# Designing a minibinder against Pseudomonas DndE

The target is the DNA sulfur modification protein DndE from Pseudomonas.

Target sequence: MIDRVRLTAAAKNQLITIKKRTGIVHYNSICRHAMCISLSASSDLVVERLSFSEGLEIDWSVLTGGNEELYINIIKASLGKEDVSEELLKDMATAHIHRGLSYIFSRPDNELFSSALLG

Starting binder: MEEDIIDFLEDLLKFNFDEEEFENEEEFKTLKSVLKDFKKLLRKLLEEYVKKIKEGKNSFEEELKGSELELLYKIIKKFVKKYFKKKKKKK

This is the structural model for those sequences.
Amino acid sequence: MIDRVRLTAAAKNQLITIKKRTGIVHYNSICRHAMCISLSASSDLVVERLSFSEGLEIDWSVLTGGNEELYINIIKASLGKEDVSEELLKDMATAHIHRGLSYIFSRPDNELFSSALLG
Amino acid sequence: MEEDIIDFLEDLLKFNFDEEEFENEEEFKTLKSVLKDFKKLLRKLLEEYVKKIKEGKNSFEEELKGSELELLYKIIKKFVKKYFKKKKKKK
Repeated sequence: MIDRVRLTAAAKNQLITIKKRTGIVHYNSICRHAMCISLSASSDLVVERLSFSEGLEIDWSVLTGGNEELYINIIKASLGKEDVSEELLKDMATAHIHRGLSYIFSRPDNELFSSALLG
Repeated sequence: MEEDIIDFLEDLLKFNFDEEEFENEEEFKTLKSVLKDFKKLLRKLLEEYVKKIKEGKNSFEEELKGSELELLYKIIKKFVKKYFKKKKKKK
């Protein structure tokens, strides 16, 4: 359903910085964790218009570590719907990843991947 | 921690719920699908984790895997709680 996710130039820079701060080898691991942090947050997701100029694209299979259906179904559950358009699924996944990256980027180094955002 | 994590994951693998407790069939089906996919991932990770846990690596990569499992569990709990609240008029 989702083939790839696009990141803004700002999110790409956040990702580069997070990778540098942590020594984590792969961007996909950071993005996947970001998505989970955002999905677990109690705050409602605010969908914004995004510009992907000079950003980054990541294959969905790479991002999810081969667990594509799991994360698709998690997004559907977050919406309370089984029938969700491909476009809405991609938009929600993208928004969650961007919100999660912003959360991680804002944290001090000793709390980068804390699950403490859960309410 | 290692044995406690394995016990925790096995308890989670046994977790289930009945469709008849929920009036909203679509939300039940979605949650059931999430649980099925999560259990599949959990079995794969459990096998890998048992093999790797005694090597004692403490990189961000290994912390990330543990954190991901914890987050997924919290997400599932959040969705179970959400569906339960949506049945506010279940009586």

Every complex described here is a computed model, and every binding outcome is a prediction rather than a measurement.

Step 1. L64W, in the binder's helix 3, leaves computed binding about the same. The leucine rests against target residues S29, H33 and F113, whereas the larger tryptophan finds no lasting partner. Giving up those contacts costs little, which suggests that they contribute little. The starting design remains the reference, the best design so far and the basis for the next substitution.

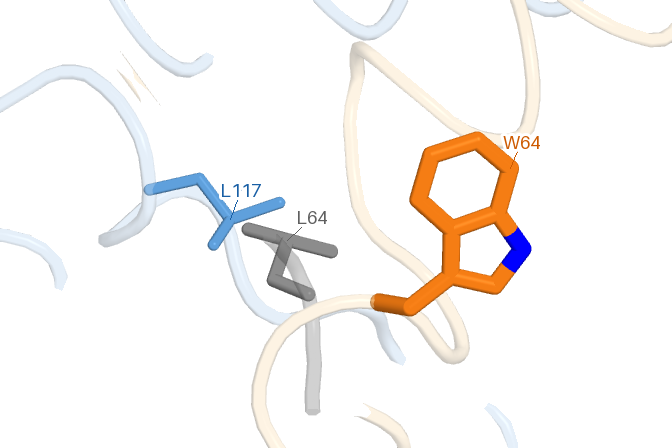
L64W near target L117, with the old binder overlaid on the new pose, the old side chain in gray, the new one in orange and the target in blue. Here and below, any dashes link polar atoms that lie close in one sampled model; only those that persist from model to model count as bonds in the text.

Step 2. F79H, also in helix 3, makes no real difference to predicted binding and is not kept. Histidine lies against target A77 and S78 as phenylalanine does, so one ring apparently stands in for the other. This holds even though binder K78 and Y83 lose their hydrogen bonds to the target backbone at L39 and A77, respectively.

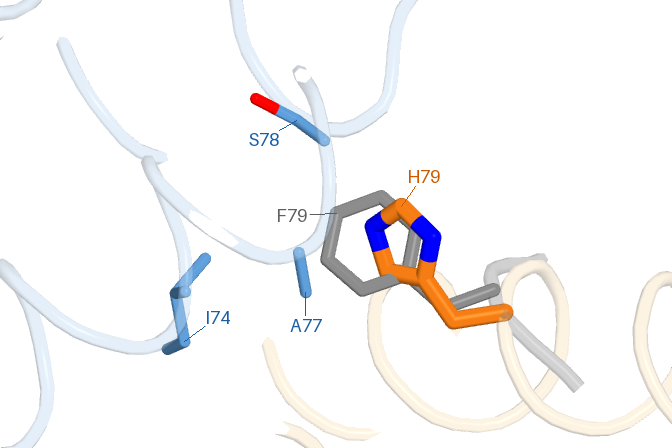
F79H beside target I74, A77 and S78.

Step 3. With E27I in helix 2, computed binding goes up. The glutamate only grazes target G80, while isoleucine settles against both G80 and K81. A nonpolar side chain probably covers this loop better than a charged one that prefers water. Binder T30 loses contact with target K76 and A77, but the variant still becomes the reference.

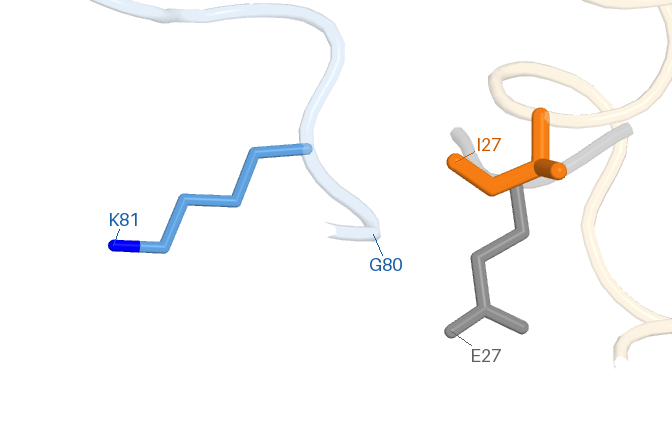
E27I beside target G80 and K81.

Step 4. F60L and I75E, made together in helix 3, are computed to be unfavorable, and both are dropped. Leucine at 60 meets target T22 and I24, where phenylalanine only brushes T22. Isoleucine at 75 covers target C36, L39 and S40, but glutamate retains just L39, and binder K78 loses its hydrogen bonds to the backbone of target L39 and A41. A charge on this largely nonpolar patch is a plausible cause, though neither substitution is tested alone.

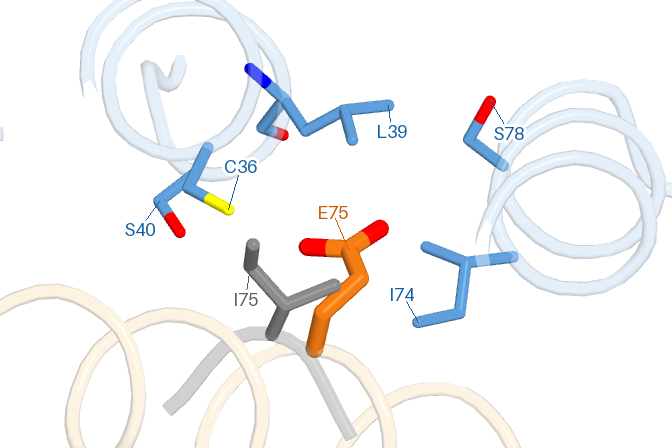
I75E among target C36, L39, S40, I74 and S78.

Step 5. Pairing L71Y with K78R in helix 3 leaves predicted binding level. Tyrosine preserves the leucine's contacts with target H33, C36, I37 and S115, and adds hydrogen bonds to R107 and the S114 backbone. Arginine bonds to the target backbone at S40 and A41, where lysine uses L39 and A41. The extra bonds bring no net benefit, perhaps because they replace bonds to water. The reference stands.

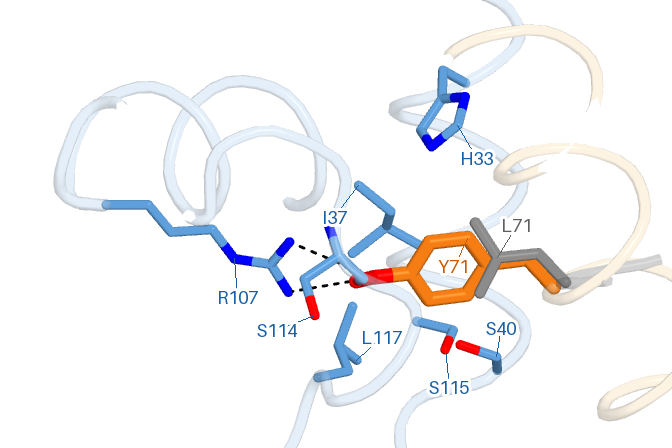
L71Y with target H33, I37, R107, S114 and S115.

Step 6. V34E in helix 2 sends computed binding far down and is rejected. Valine nestles among L70, N73 and I74 on a target helix, and with glutamate the binder can no longer be placed reliably. The likely problem is the cost of burying a carboxylate against hydrophobic side chains.

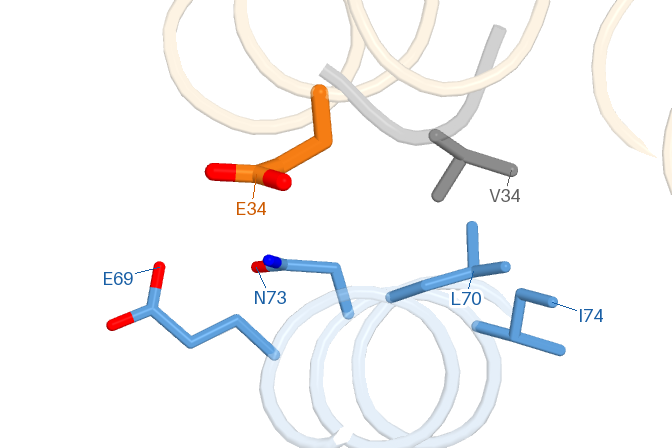
V34E near target E69, L70, N73 and I74.

Step 7. The helix 3 variant F79K is predicted to bind worse and is discarded. Lysine keeps the phenylalanine's contact with target S78 but loses A77, and neighboring binder K78 lets go of the target backbone at L39 and A41. A flexible, charged chain seems a poorer cover for this surface than either ring.

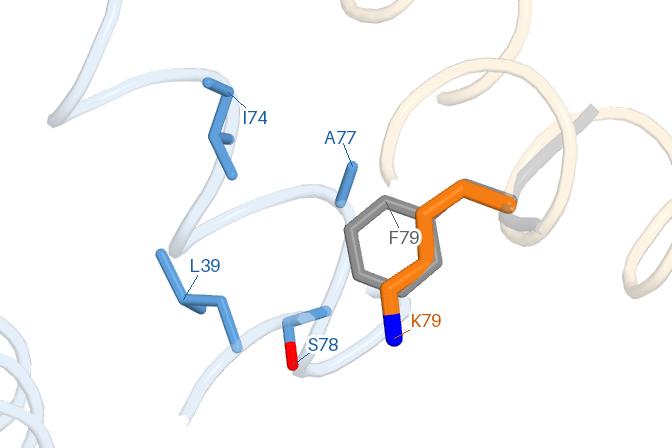
F79K with target L39, I74, A77 and S78.

Step 8. Computed binding holds steady with F60Y in helix 3. Phenylalanine hardly reaches target T22, while tyrosine leans on both T22 and F113. Closer contact here appears to be worth little, and the reference keeps F60.

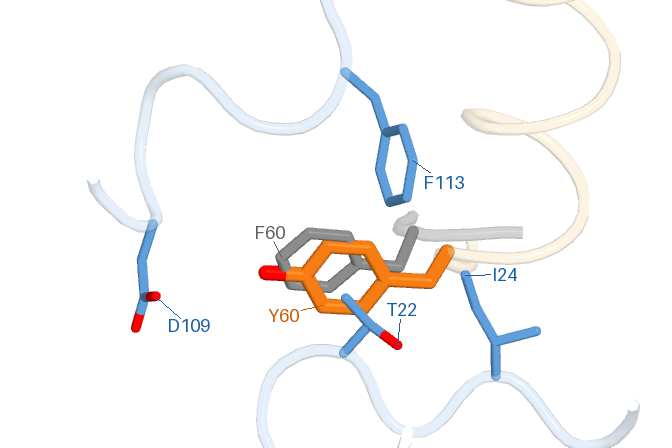
F60Y near target T22, I24, D109 and F113.

Step 9. Y83H, late in helix 3, is computed to be neutral and is not adopted. Tyrosine rests on target G80 and hydrogen bonds to the backbone of A77 and G80. Histidine keeps only the A77 bond, while binder K82 gains one to the backbone of target S78. A smaller ring that can still donate a hydrogen bond may be enough.

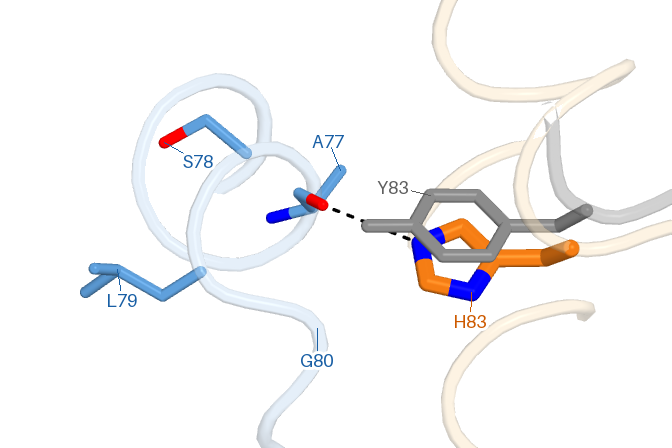
Y83H beside target A77, S78, L79 and G80.

Step 10. T30I in helix 2 is predicted to bind better. Threonine touches only target N73, whereas isoleucine spans N73, A77 and E82. Both side chains branch at the beta carbon, but isoleucine is longer and lacks the hydroxyl, which probably lets it bury more of this surface. The new reference carries E27I and T30I.

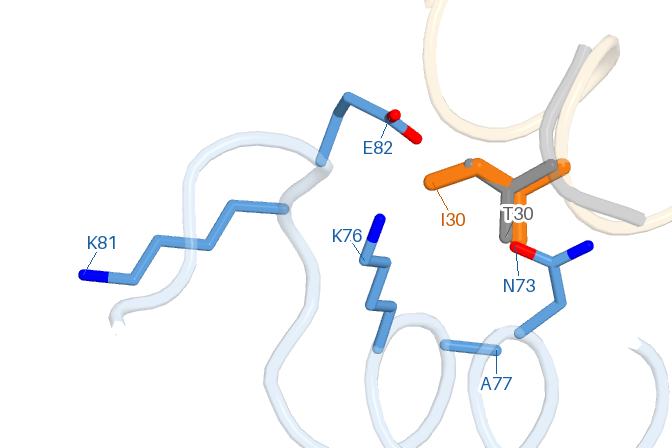
T30I with target N73, K76, A77, K81 and E82.

Step 11. F79L in helix 3 has little effect on computed binding. Leucine holds the same target residues, A77 and S78, while binder L31 picks up target A77 and binder L72 picks up target Y71. Position 79 seems to need uncharged bulk more than an aromatic ring. The reference retains F79.

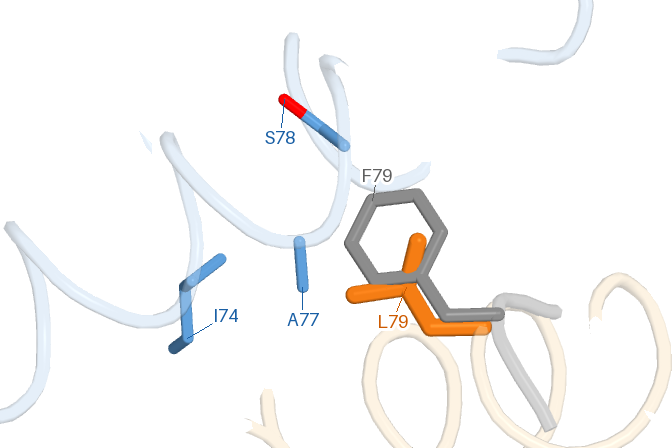
F79L beside target I74, A77 and S78.

Step 12. Computed binding goes down with K77H in helix 3, so the lysine stays. Neither residue makes sustained contact with the target. Elsewhere, binder I30 gains contact with target K76, and binder E70 parts from target S115. These shifts do not clearly explain the result.

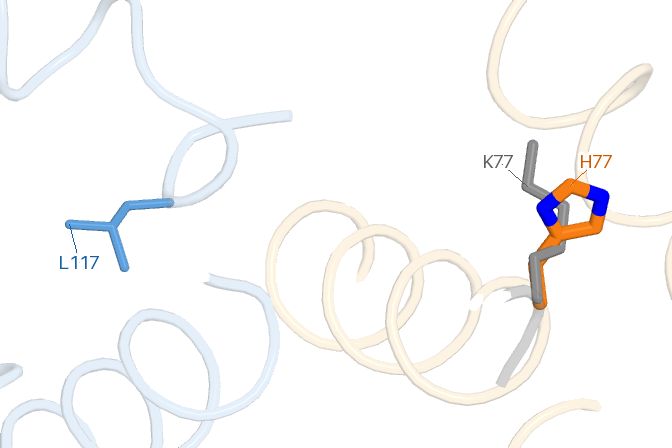
K77H with target L117.

Step 13. The helix 3 pair S67I and L71I is computed to be favorable. Serine at 67 only skims target H33 and F113 through S115, while isoleucine sits against H33. Position 71 trades target I37 for H33 and keeps C36. Better nonpolar packing around H33 may outweigh the lost contacts of binder F8 and E70 with target L117 and S115. Neither substitution can be credited alone, and both join the reference.

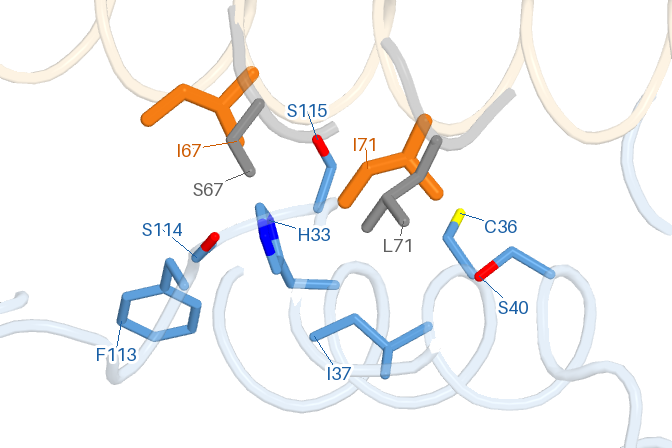
S67I and L71I with target H33, C36, I37, F113 and S115.

Step 14. Y83S in helix 3 is predicted to bind worse and is set aside. Serine loses both the tyrosine's hydrogen bond to the target A77 backbone and its packing against G80. Other contacts rearrange too, with binder I30 and V34 losing target A77 and L70 despite gains elsewhere. Unlike histidine, serine is probably too short to reach the target backbone.

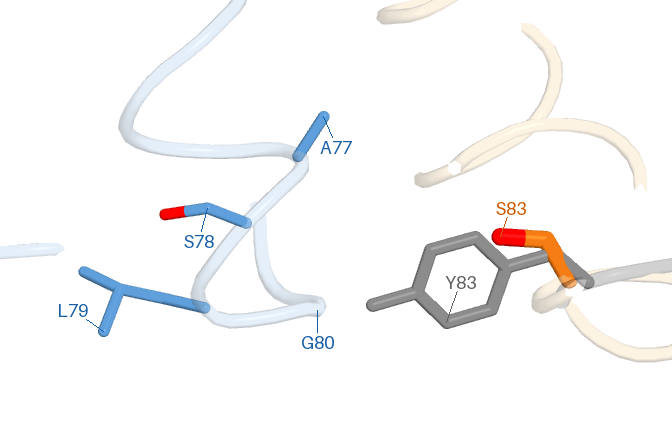
Y83S beside target A77, S78, L79 and G80.

Step 15. With I75T in helix 3, predicted binding is essentially unchanged, and the reference stays. Of target C36, L39 and S40, threonine keeps only L39, although binder I71 and L72 now reach target I37 and I74, which may compensate. Glutamate sheds the same contacts at 75 in step 4, so that loss alone is unlikely to explain the earlier decline.

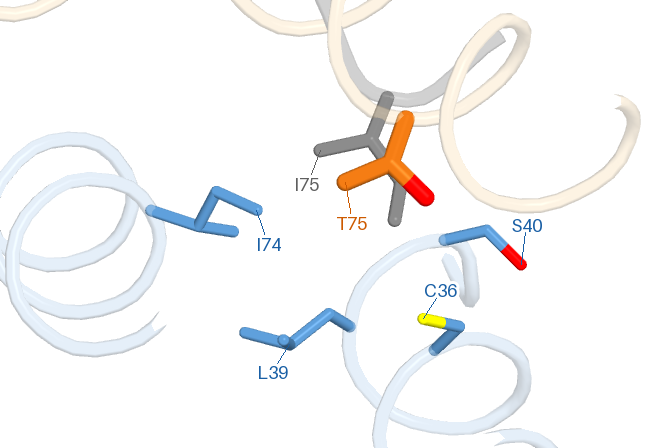
I75T among target C36, L39, S40 and I74.

Step 16. F60K in helix 3 neither raises nor lowers computed binding appreciably and is not carried forward. The phenylalanine's faint contact with target T22 disappears, while binder F8 gains target L117 and binder I67 gains target F113 and S115. Taken with F60Y, this suggests that position 60 is peripheral.

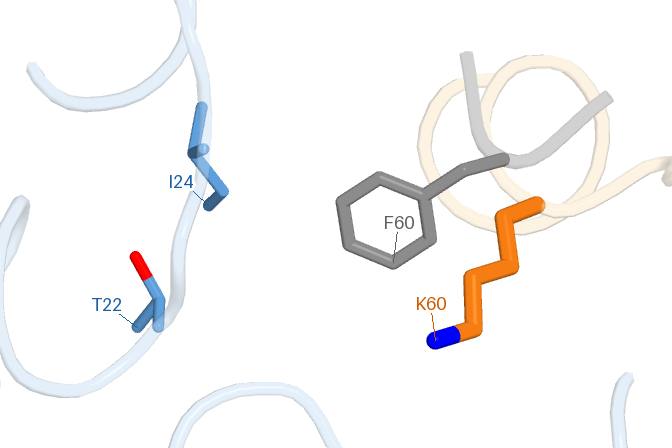
F60K near target T22 and I24.

Step 17. F38N in helix 2 is computed to be strongly unfavorable and is rejected. Phenylalanine makes only glancing contact with target L70, yet the asparagine variant has no dependable modeled position on the target. So slight a contact does not account for so large a drop. F38 may instead support the binder's own hydrophobic core, a role that a small polar residue would fill poorly.

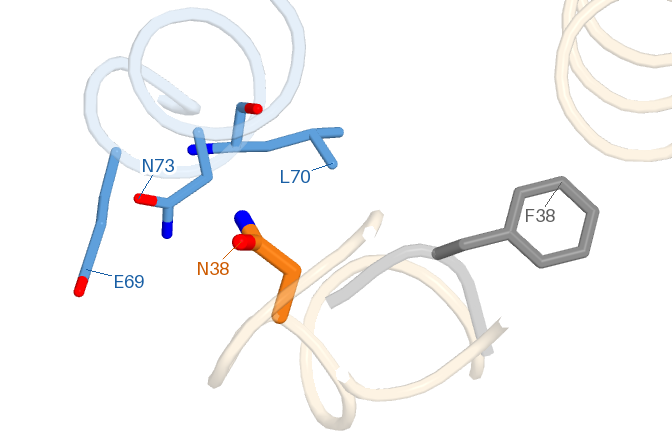
F38N near target E69, L70 and N73, with the variant overlaid on the earlier design's pose.

Step 18. I75L in helix 3 brings computed binding down and is not kept. Leucine holds target L39 and S40 but loses C36, and new contacts from binder E61, L64 and K78 do not make up the difference. Threonine also loses C36 without a penalty, so shape may matter more than hydrophobicity here: isoleucine and threonine are beta-branched, whereas leucine and glutamate are not.

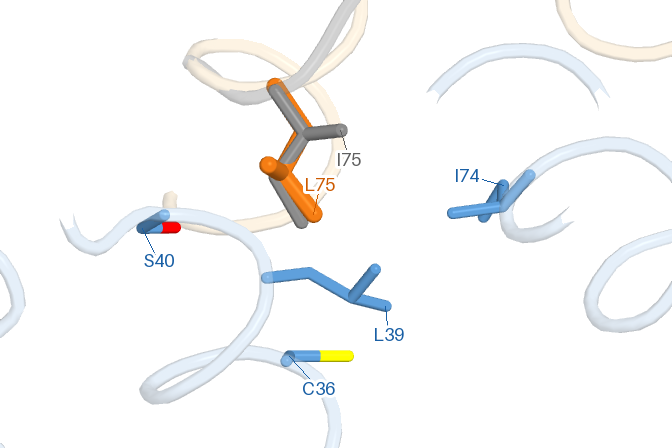
I75L among target C36, L39, S40 and I74.

The best design overall is the reference from step 13. It carries E27I, T30I, S67I and L71I and is predicted to bind far better than the starting binder, with a confidently modeled interface.

Final binder: MEEDIIDFLEDLLKFNFDEEEFENEEIFKILKSVLKDFKKLLRKLLEEYVKKIKEGKNSFEEELKGIELEILYKIIKKFVKKYFKKKKKKK

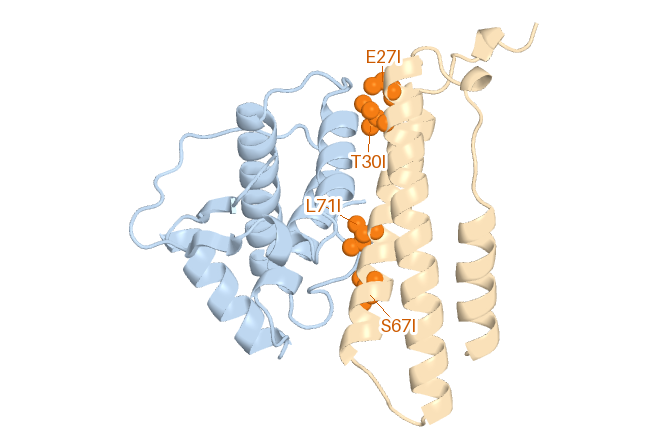
The final complex, with the target in pale blue, the binder in pale orange and the side chains changed by E27I, T30I, S67I and L71I as orange spheres.

Against DndE, the predictions favor two binder helices that present mostly nonpolar side chains. On helix 2, isoleucines at 27 and 30 together cover target N73, A77 and the loop around G80 and E82, while V34 fits against target L70, N73 and I74. On helix 3, isoleucines at 67 and 71 are favored as a pair around target H33 and C36. Position 75 appears to prefer a beta-branched residue against target L39, and position 79 accepts phenylalanine, leucine or histidine over target A77 and S78.

Polar contacts accompany this packing in the model. Binder E68 forms a salt bridge with target R32, binder S33 hydrogen bonds to target N73, and binder K78 reaches the target backbone at L39 and A41, though none is tested on its own. Position 83 seems to need a hydrogen bond donor long enough to reach the target A77 backbone, such as tyrosine or histidine. Binder positions 60 and 64 show little response to the single substitutions tried.

Above all, the predictions argue against a negative charge at binder position 34 and a small polar replacement for F38. They also disfavor lysine at 79, serine at 83, histidine at 77, and leucine or possibly glutamate at 75. What they reward is branched, nonpolar packing where the binder's contact with the target is still loose.